# Reading an antibody interface on a DUF2635 protein

The target, a DUF2635 domain-containing protein from Enterobacteriaceae: MKKHIKPAREGLNVRKPDGLHLSPAGETTTVTAFWLRRQAQGDVVITTIQPATENTLAESRPARLVKEK

The starting antibody Fv: VH: QVQLVQSGAEVKKPGASVKVSCKASGYTYTISAMHWVRQAPGQGLEWMGEITSYEGETNYNEKFNTRVTMTRDTSTSTVYMELSSLRSEDTAVYYCVLALIKLGGLILYYWGQGTTVTVSS VL: DIQLTQSPSFLSASVGDRVTITCSASTSIRDVEWYQQKPGKAPKLLIYTTSKLESGVPSRFSGSGSGTEFTLTISSLQPEDFATYYCHQADGDVVTFGQGTKLEIK

This is the structural model for those sequences.
């Protein structure tokens, strides 16, 4: 299942499975046990993507969602 | 109190498969996933992969990616690890391990008793 | 994969000695954990998040380091400390362990 995954805090460097750092704005990728582990560690925020507006989502809404703390 | 009870020892021939079970009891909300770690005789620890208890999502060590499958049965609180195309170098003790998170650290904390798998011709 | 190399692989020491084991990572990592393993037993957590002592672990154990270099120190070696020690990381995709340091009585 693909979801939007981004660093939990500004400036936090989170290593991806390929060894490169996760984009500060986040990336859409398959949720694996690796990403769930990083979320549990407090390193990433995983959010659901709205599929019906894919082009608009990709261009205008990659920004980190602000959620209740 | 968390306990992990694994299935019994196995003797296999090269090319066969083995499926080890791990039944958990006393589970807590702080536990992130079940991990599998093996140790060949006289050797160090080798991580095989992880499976999340609720989601059933996996992440495998690339070394085993084509040969290992992890599954779970939430109704019995049991996780399974299956290793196929066995070779003599797969002879090891196989542990299931329930991980905790403390201050962002992944901790391999609760270990099963281990399952000895012997691969010999 | 992030490789962890422990030094030394084998160490002979006397009761009362101060011993230091190093763990070197192939790339910068955030933290390591340290485990103790005695023959026939599963590993036991000593130190988490580089320097935090697990509950019930004697204060003679300590951890430090950052980046690519981490250490486990036993300030005054006791008879029960003769075991194999492993460092471990989960910053990368694959969780990896060091190859182990076997600590024997001299």
């Amino acid at each position: 299942m693909k979801k939007h995954i981004k660093p939990a805090r500004e400036g936090l460097n989170v290593r991806k499975p390929d060894g490169l750092h996760l984009s500060p704005a986040g990336e859409t990728t398959t949720v694996t046990a690796f990403w769930l582990r990083r979320q549990a560690q407090g390193d990433v925020v995983i959010t659901t993507i709205q599929p019906a507006t894919e082009n608009t989502l990709a261009e205008s809404r990659p920004a980190r969602l602000v959620k209740e703390k | 109190q968390v306990q992990l009870v694994q299935s019994g020892a196995e003797v296999k021939k090269p090319g066969a498969s083995v499926k080890v079970s791990c039944k958990a009891s006393g589970y807590t909300y702080t536990i992130s996933a079940m991990h599998w770690v093996r140790q060949a005789p006289g050797q160090g620890l080798e991580w095989m992969g992880e499976i999340t208890s609720y989601e059933g999502e996996t992440n495998y060590n690339e070394k085993f990616n084509t040969r290992v499958t992890m599954t779970r049965d939430t109704s019995t609180s049991t996780v399974y690890m299956e290793l196929s195309s066995l070779r003599s170098e797969d002879t090891a003790v196989y542990y299931c391990v329930l991980a905790l998170i403390k201050l962002g650290g992944l901790i391999l904390y609760y270990w099963g008793q281990g399952t000895t798998v012997t691969v010999s011709s | 994969d992030i490789q962890l190399t422990q030094s030394p692989s084998f160490l002979s020491a006397s009761v009362g000695d101060r011993v230091t084991i190093t763990c070197s990572a192939s790339t910068s990592i955030r933290d390591v954990e340290w485990y103790q393993q005695k023959p026939g037993k599963a590993p036991k957590l000593l130190i988490y998040t580089t320097s935090k002592l697990e509950s019930g672990v004697p204060s003679r154990f300590s951890g430090s380091g950052s980046g690519t270099e981490f250490t486990l120190t036993i300030s005054s070696l006791q008879p029960e400390d003769f075991a194999t020690y492993y460092c471990h990381q989960a910053d990368g995709d694959v969780v990896t362990f060091g190859q182990g340091t076997k600590l024997e009585i001299k």

The site centers on a target helix running from A33 to Q41, flanked by loop residues such as R15, P17, T32 and D43. It offers both nonpolar surface (A33, F34, L36, A40) and positive charge (R15, R37, R38).

Every structure and binding verdict here comes from computation, with nothing measured at the bench. Numbering is sequential along each chain. Antibody residues carry VH or VL, and all others belong to the target. Each round is compared with the reference, the best design so far.

## 1. VH E50W

VH E50, in CDR-H2, lies against A33 and R37 and forms a salt bridge with R37. What happens if tryptophan takes its place?

The swap is expected to reduce affinity, and no reliable binding arrangement emerges. Tryptophan can stack against arginine, but it cannot offer the opposite charge that probably matters here.

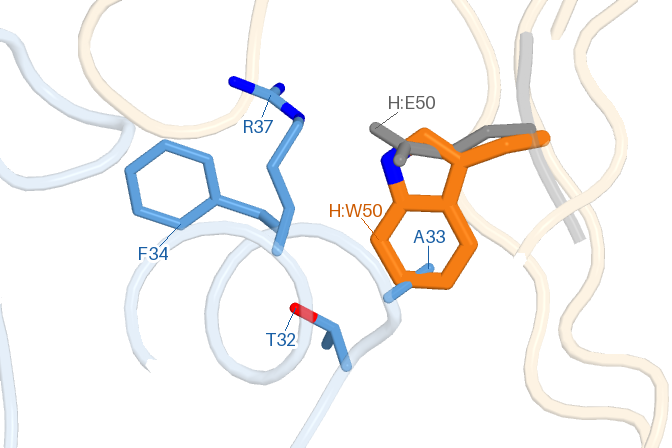
VH E50W overlaid on the reference pose near A33 and R37, with the old side chain gray, the new one orange and target residues blue. The close-ups each come from a single predicted structure, whose polar contacts are dashed; the discussion ignores those that don't recur across predictions.

## 2. VH N59F and VL G92Y

VH N59 rests on A33 and F34, while the backbone of VL G92 hydrogen-bonds to R37. How do two aromatic rings fare here?

Affinity is expected to fall, and the model cannot place the antibody with confidence. The rings may crowd the helix, or the loop may need glycine's flexibility. Either swap could be responsible.

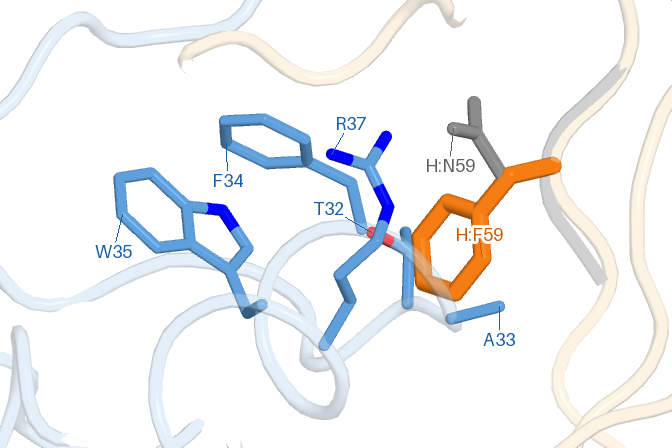
VH N59F overlaid on the reference pose beside A33, F34 and R37.

## 3. VL D91N and VL D93N

In CDR-L3, VL D91 forms salt bridges with R15 and R38, and its backbone hydrogen-bonds to R38. VL D93 touches P17 and F34, with a backbone bond to R37. What if both become amides?

This pair is expected to reduce affinity, leaving the docking uncertain. Asparagine keeps aspartate's approximate shape, so lost negative charge beside the arginines is the likely cause.

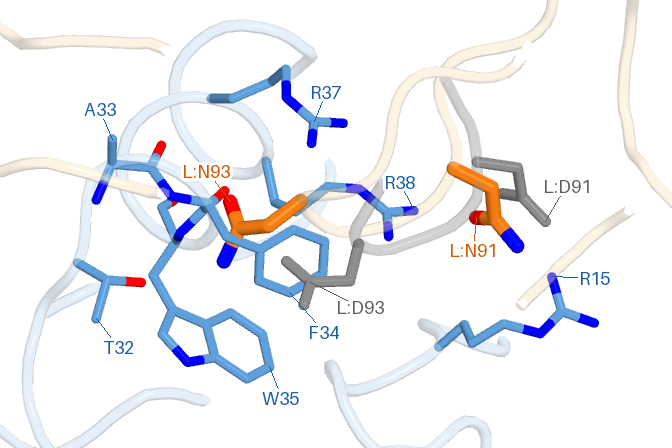
VL D91N and D93N overlaid on the reference pose near R15, F34, R37 and R38.

## 4. VH I101L and VL D93E

VH I101, in CDR-H3, sits against A40 and Q41, and VL D93 meets P17, F34 and R37. What comes of two chemically conservative swaps?

They are expected to weaken binding, and no dependable complex forms in the model. Charge and hydrophobicity are preserved, which points to shape: leucine branches differently, and glutamate reaches farther.

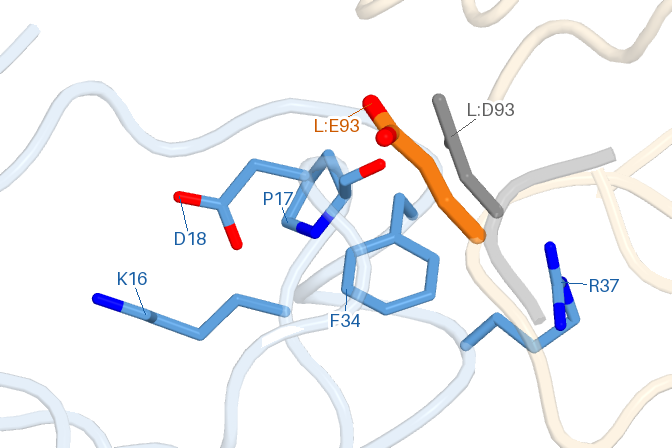
VL D93E overlaid on the reference pose near P17, F34 and R37.

## 5. VL D91E and VL D93T

VL D91 pairs with R15 and R38, while VL D93 lies by P17, F34 and R37. Suppose the first lengthens and the second turns neutral: what follows?

Lower affinity is expected, with the antibody's position unresolved. The longer acid may overshoot its partners, or the loop may miss its second charge.

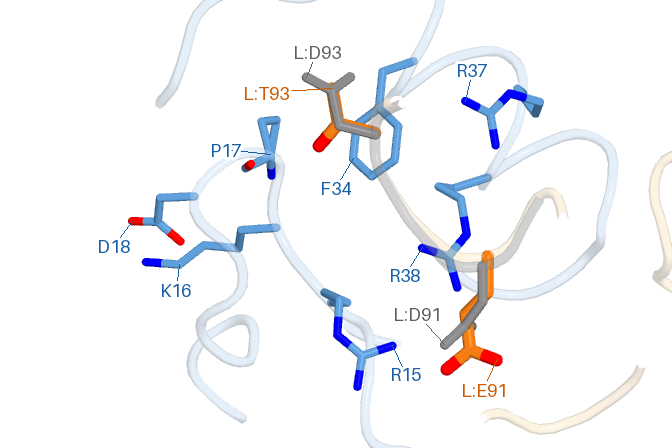
VL D91E and D93T overlaid on the reference pose near R15, P17, F34 and R38.

## 6. VH I101V

VH I101 contacts A40 and Q41. How does the interface respond to one carbon fewer?

Affinity is expected to stay about the same, so the reference stands. Valine keeps A40 but loses Q41, and VH E50 no longer packs against R37. A smaller branched side chain apparently suffices.

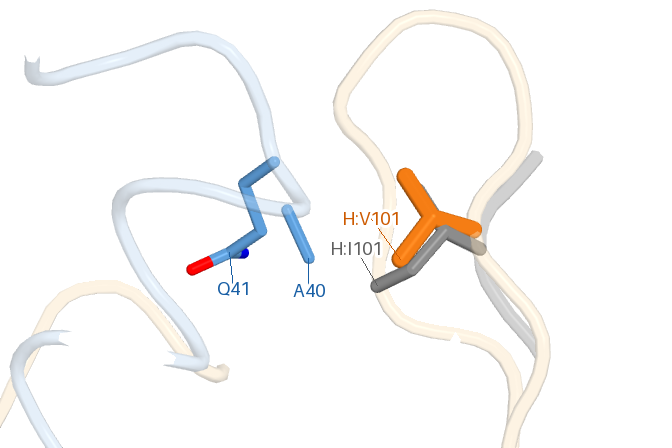
VH I101V beside A40 and Q41.

## 7. VH E50A and VL A90S

VH E50 forms a salt bridge with R37, and the backbone of VL A90 hydrogen-bonds to the same arginine. What does trimming one and adding a hydroxyl to the other do?

The combination is expected to reduce affinity and yields no trustworthy pose. Losing the salt bridge is a plausible cause, as in round 1, though the serine may contribute.

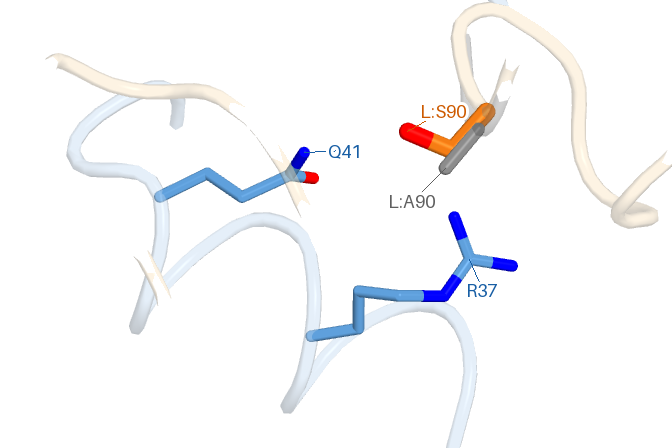
VL A90S overlaid on the reference pose near R37 and Q41.

## 8. VH T58V

VH T58 makes a backbone-to-backbone hydrogen bond with A33. What changes when its hydroxyl becomes a methyl?

Little change in affinity is expected, and the swap is not kept. The pose shifts but the bond survives, presumably because it needs no side-chain atoms.

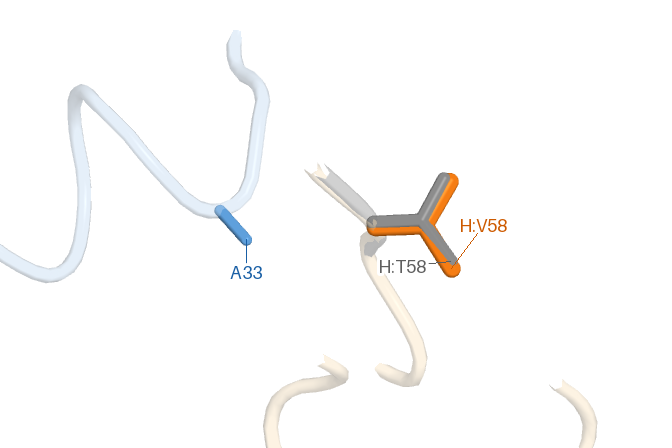
VH T58V near A33, with the old binder overlaid on the new pose.

## 9. VH E50V

Return to VH E50, with its packing on A33 and salt bridge to R37. How does a compact hydrophobic residue compare?

Valine is expected to reduce affinity, and no convincing complex appears. Large and small neutral replacements have now each lost on their own, suggesting that the charge is what counts.

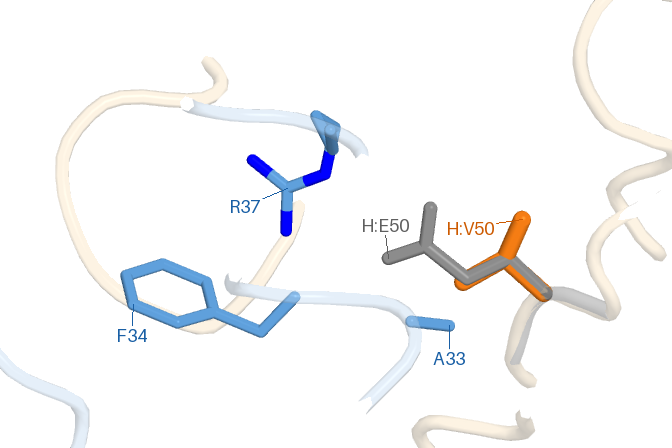
VH E50V overlaid on the reference pose beside A33, F34 and R37.

## 10. VL S28G

In CDR-L1, VL S28 hydrogen-bonds to R15 through its backbone. What if the side chain goes entirely?

The expected affinity is essentially unchanged, and the reference keeps serine. Glycine makes the same bond, so the side chain seems to add little.

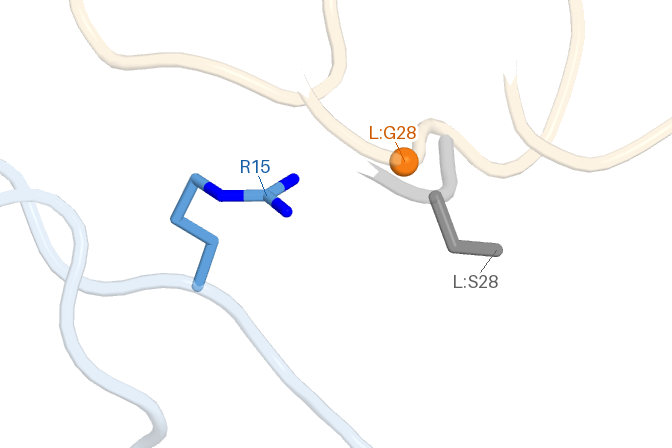
VL S28G beside R15.

## 11. VH G104S

The backbone of VH G104 hydrogen-bonds to Q41. What does adding a small side chain do?

This swap is expected to leave affinity roughly level and is set aside. The bond persists in a shifted pose, suggesting that serine fits without offering anything extra.

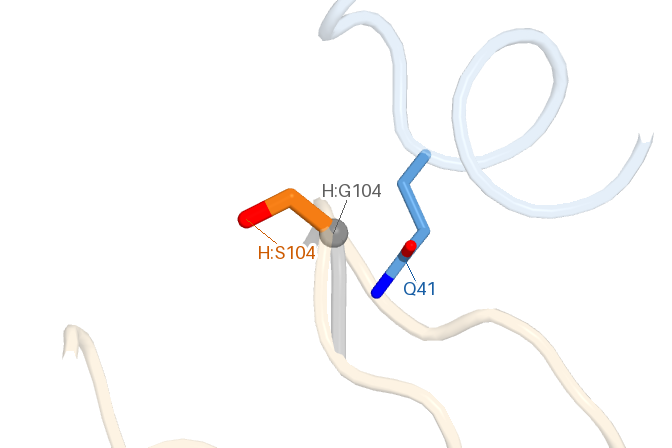
VH G104S near Q41, with the old binder overlaid on the new pose.

## 12. VH E55P and VL D91S

VH E55 leans on L36, and VL D91 bridges R15 and R38. How do proline and serine perform in their places?

Together they are expected to lower affinity, and the binding mode becomes unclear. Serine cannot form salt bridges, and proline may distort CDR-H2. The two effects cannot be separated.

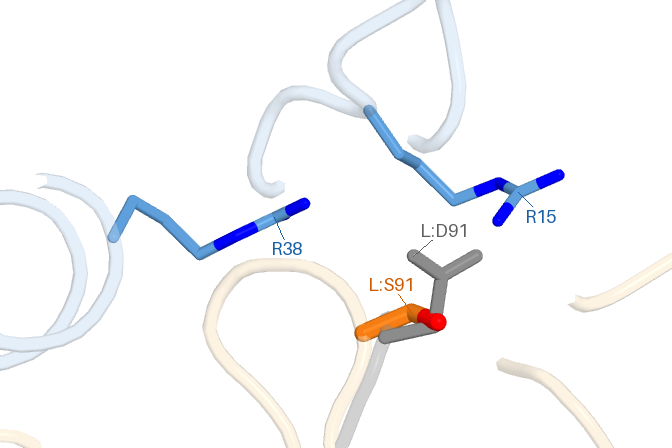
VL D91S overlaid on the reference pose near R15 and R38.

## 13. VL S51D and VL V94P

Neither VL S51, in CDR-L2, nor VL V94, in CDR-L3, touches the target consistently. What do an acid and a proline do from there?

The pair is expected to enhance affinity, and both swaps enter the reference. Neither new residue makes steady contact, but others rearrange. VL D93 gains a salt bridge with R37 and leaves P17. VL R30 moves away from the like-charged R38, while VL D91 loses its salt bridge to that arginine.

Proline may steady CDR-L3, and the added acid may suit a positively charged site. Neither swap can claim the gain alone.

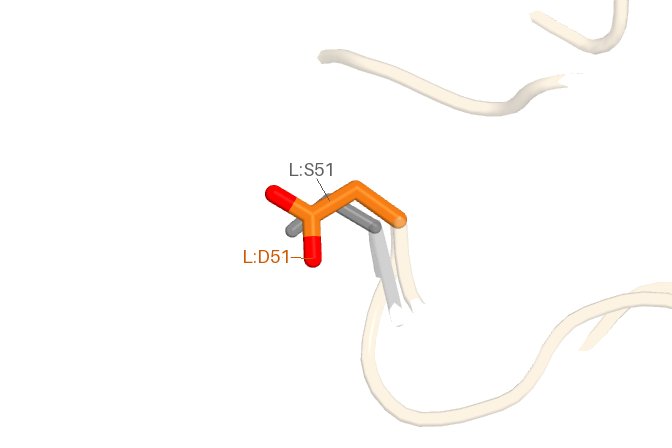
VL S51D, with no target residue close enough to draw.

## 14. VH N59Y and VH G105S

VH N59 lies against A33 and F34, and VH G105 only grazes Q41. What happens when both grow?

A large drop in affinity is expected, with no credible docking. As in round 2, a ring at VH 59 may crowd the helix, but both rounds also replace a glycine, so the cause remains open.

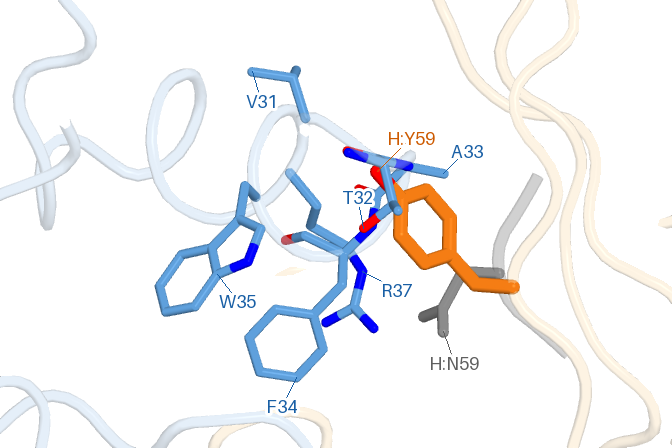
VH N59Y overlaid on the reference pose near T32, A33, F34 and R37.

## 15. VH L106I and VL D93S

VH L106 presses on R37. VL D93 now touches F34 and forms salt bridges with R37 and R38. Where do isoleucine and serine take the design?

They are expected to reduce affinity sharply, and the model settles on no clear pose. Serine gives up those salt bridges, a likely cost, although altered branching beside R37 could also matter.

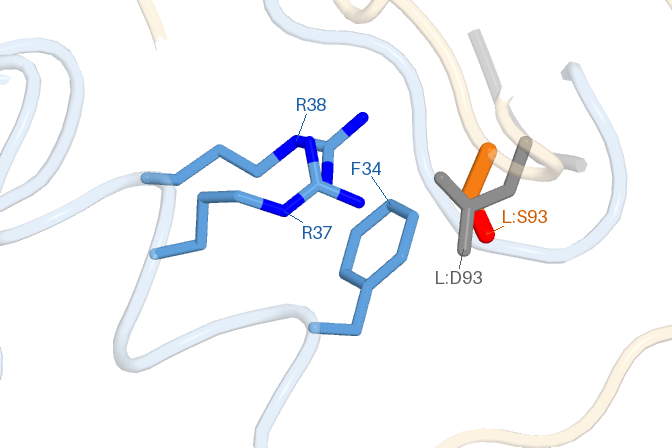
VL D93S overlaid on the reference pose beside F34, R37 and R38.

## 16. VH A99M

VH A99, in CDR-H3, has no steady contact with the target. What does a longer, flexible side chain bring?

Methionine is expected to enhance affinity greatly and joins the reference. It packs against R37, probably along the arginine's nonpolar stem, which alanine seems too short to reach.

The pose also shifts. VH I31 meets L36, VH T52 meets T32, and VH E57 hydrogen-bonds to the backbone of M1. Packing is lost between VH E50 and R37, VH E55 and L36, and VH E57 and A33. The benefit may therefore come from the whole reseating as well as the new contact.

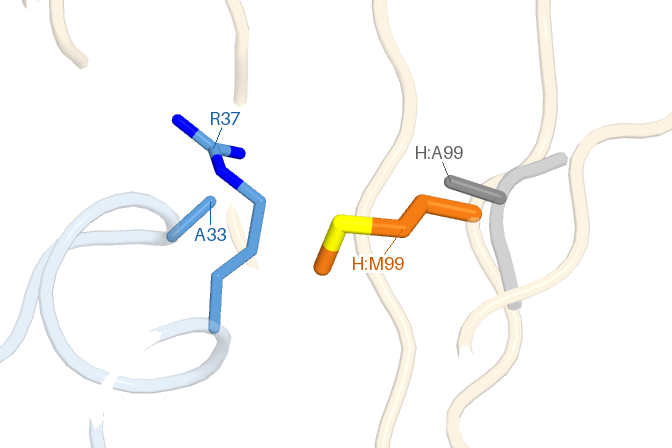
VH A99M near A33 and R37, with the old binder overlaid on the new pose.

## 17. VH I31Y

VH I31, in CDR-H1, now rests on L36. How does tyrosine compare?

Affinity is expected to decline, so isoleucine stays. Tyrosine loses L36 and merely brushes Q39. A compact aliphatic side chain seems to match the target's leucine better than a long, polar-tipped ring.

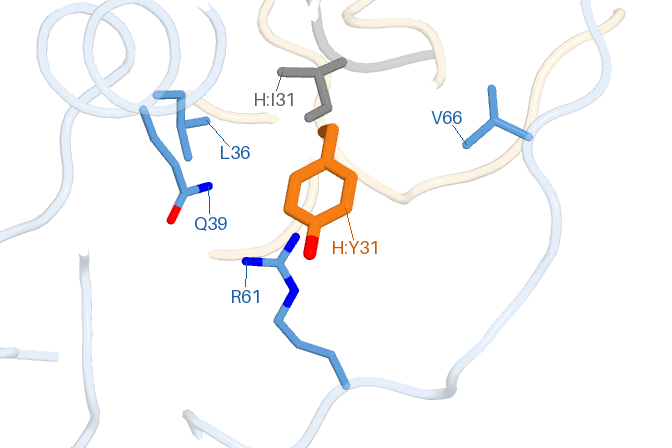
VH I31Y near L36 and Q39.

## 18. VH T28Q and VH E55A

VH T28 makes no steady contact, and VH E55 now only skims M1 and K3. What follows from lengthening one and shortening the other?

No appreciable change in affinity is expected, and the reference holds. The pose shifts, and neither new residue engages the target consistently, which fits two peripheral positions.

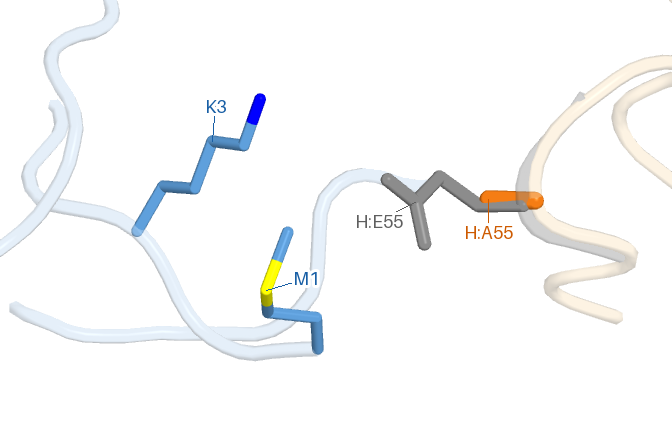
VH E55A near M1 and K3.

## What does this target want?

The best design comes from round 16 and carries VH A99M, VL S51D and VL V94P. Its predicted affinity is far better than the start's, though the modelled interface is only moderately confident.

Its sequence: VH: QVQLVQSGAEVKKPGASVKVSCKASGYTYTISAMHWVRQAPGQGLEWMGEITSYEGETNYNEKFNTRVTMTRDTSTSTVYMELSSLRSEDTAVYYCVLMLIKLGGLILYYWGQGTTVTVSS VL: DIQLTQSPSFLSASVGDRVTITCSASTSIRDVEWYQQKPGKAPKLLIYTTDKLESGVPSRFSGSGSGTEFTLTISSLQPEDFATYYCHQADGDPVTFGQGTKLEIK

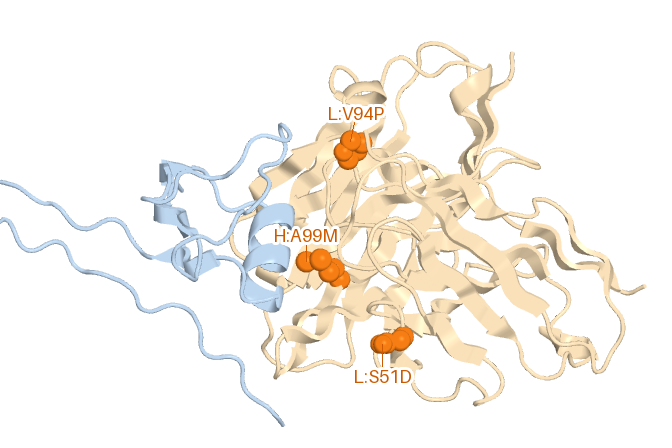
The final complex, with the target pale blue, the binder pale orange and side chains that differ from the start as orange spheres.

The predictions favor surrounding R37 with complementary chemistry: an acid at VH 50, nonpolar packing from VH M99 and VH I107, and a backbone hydrogen bond from VL A90. They also favor aspartates at VL 91, which pairs with R15, and VL 93, which ends up against P17 and F34, although neither was changed alone. VL D51 and VL P94 help as a pair, apparently indirectly.

Along the helix, L36 and A40 suit branched aliphatic residues at VH 31 and VH 101. VH T52 covers T32, A33 and L36, while VL R30 engages Q41 and D43. Backbone contacts at VH 58, VH 104 and VL 28 tolerated the modest swaps tried.

The predictions argue against neutralizing VH 50, disturbing the CDR-L3 aspartates or placing tyrosine at VH 31. Less certainly, they also discourage aromatic rings at VH 59 and VL 92.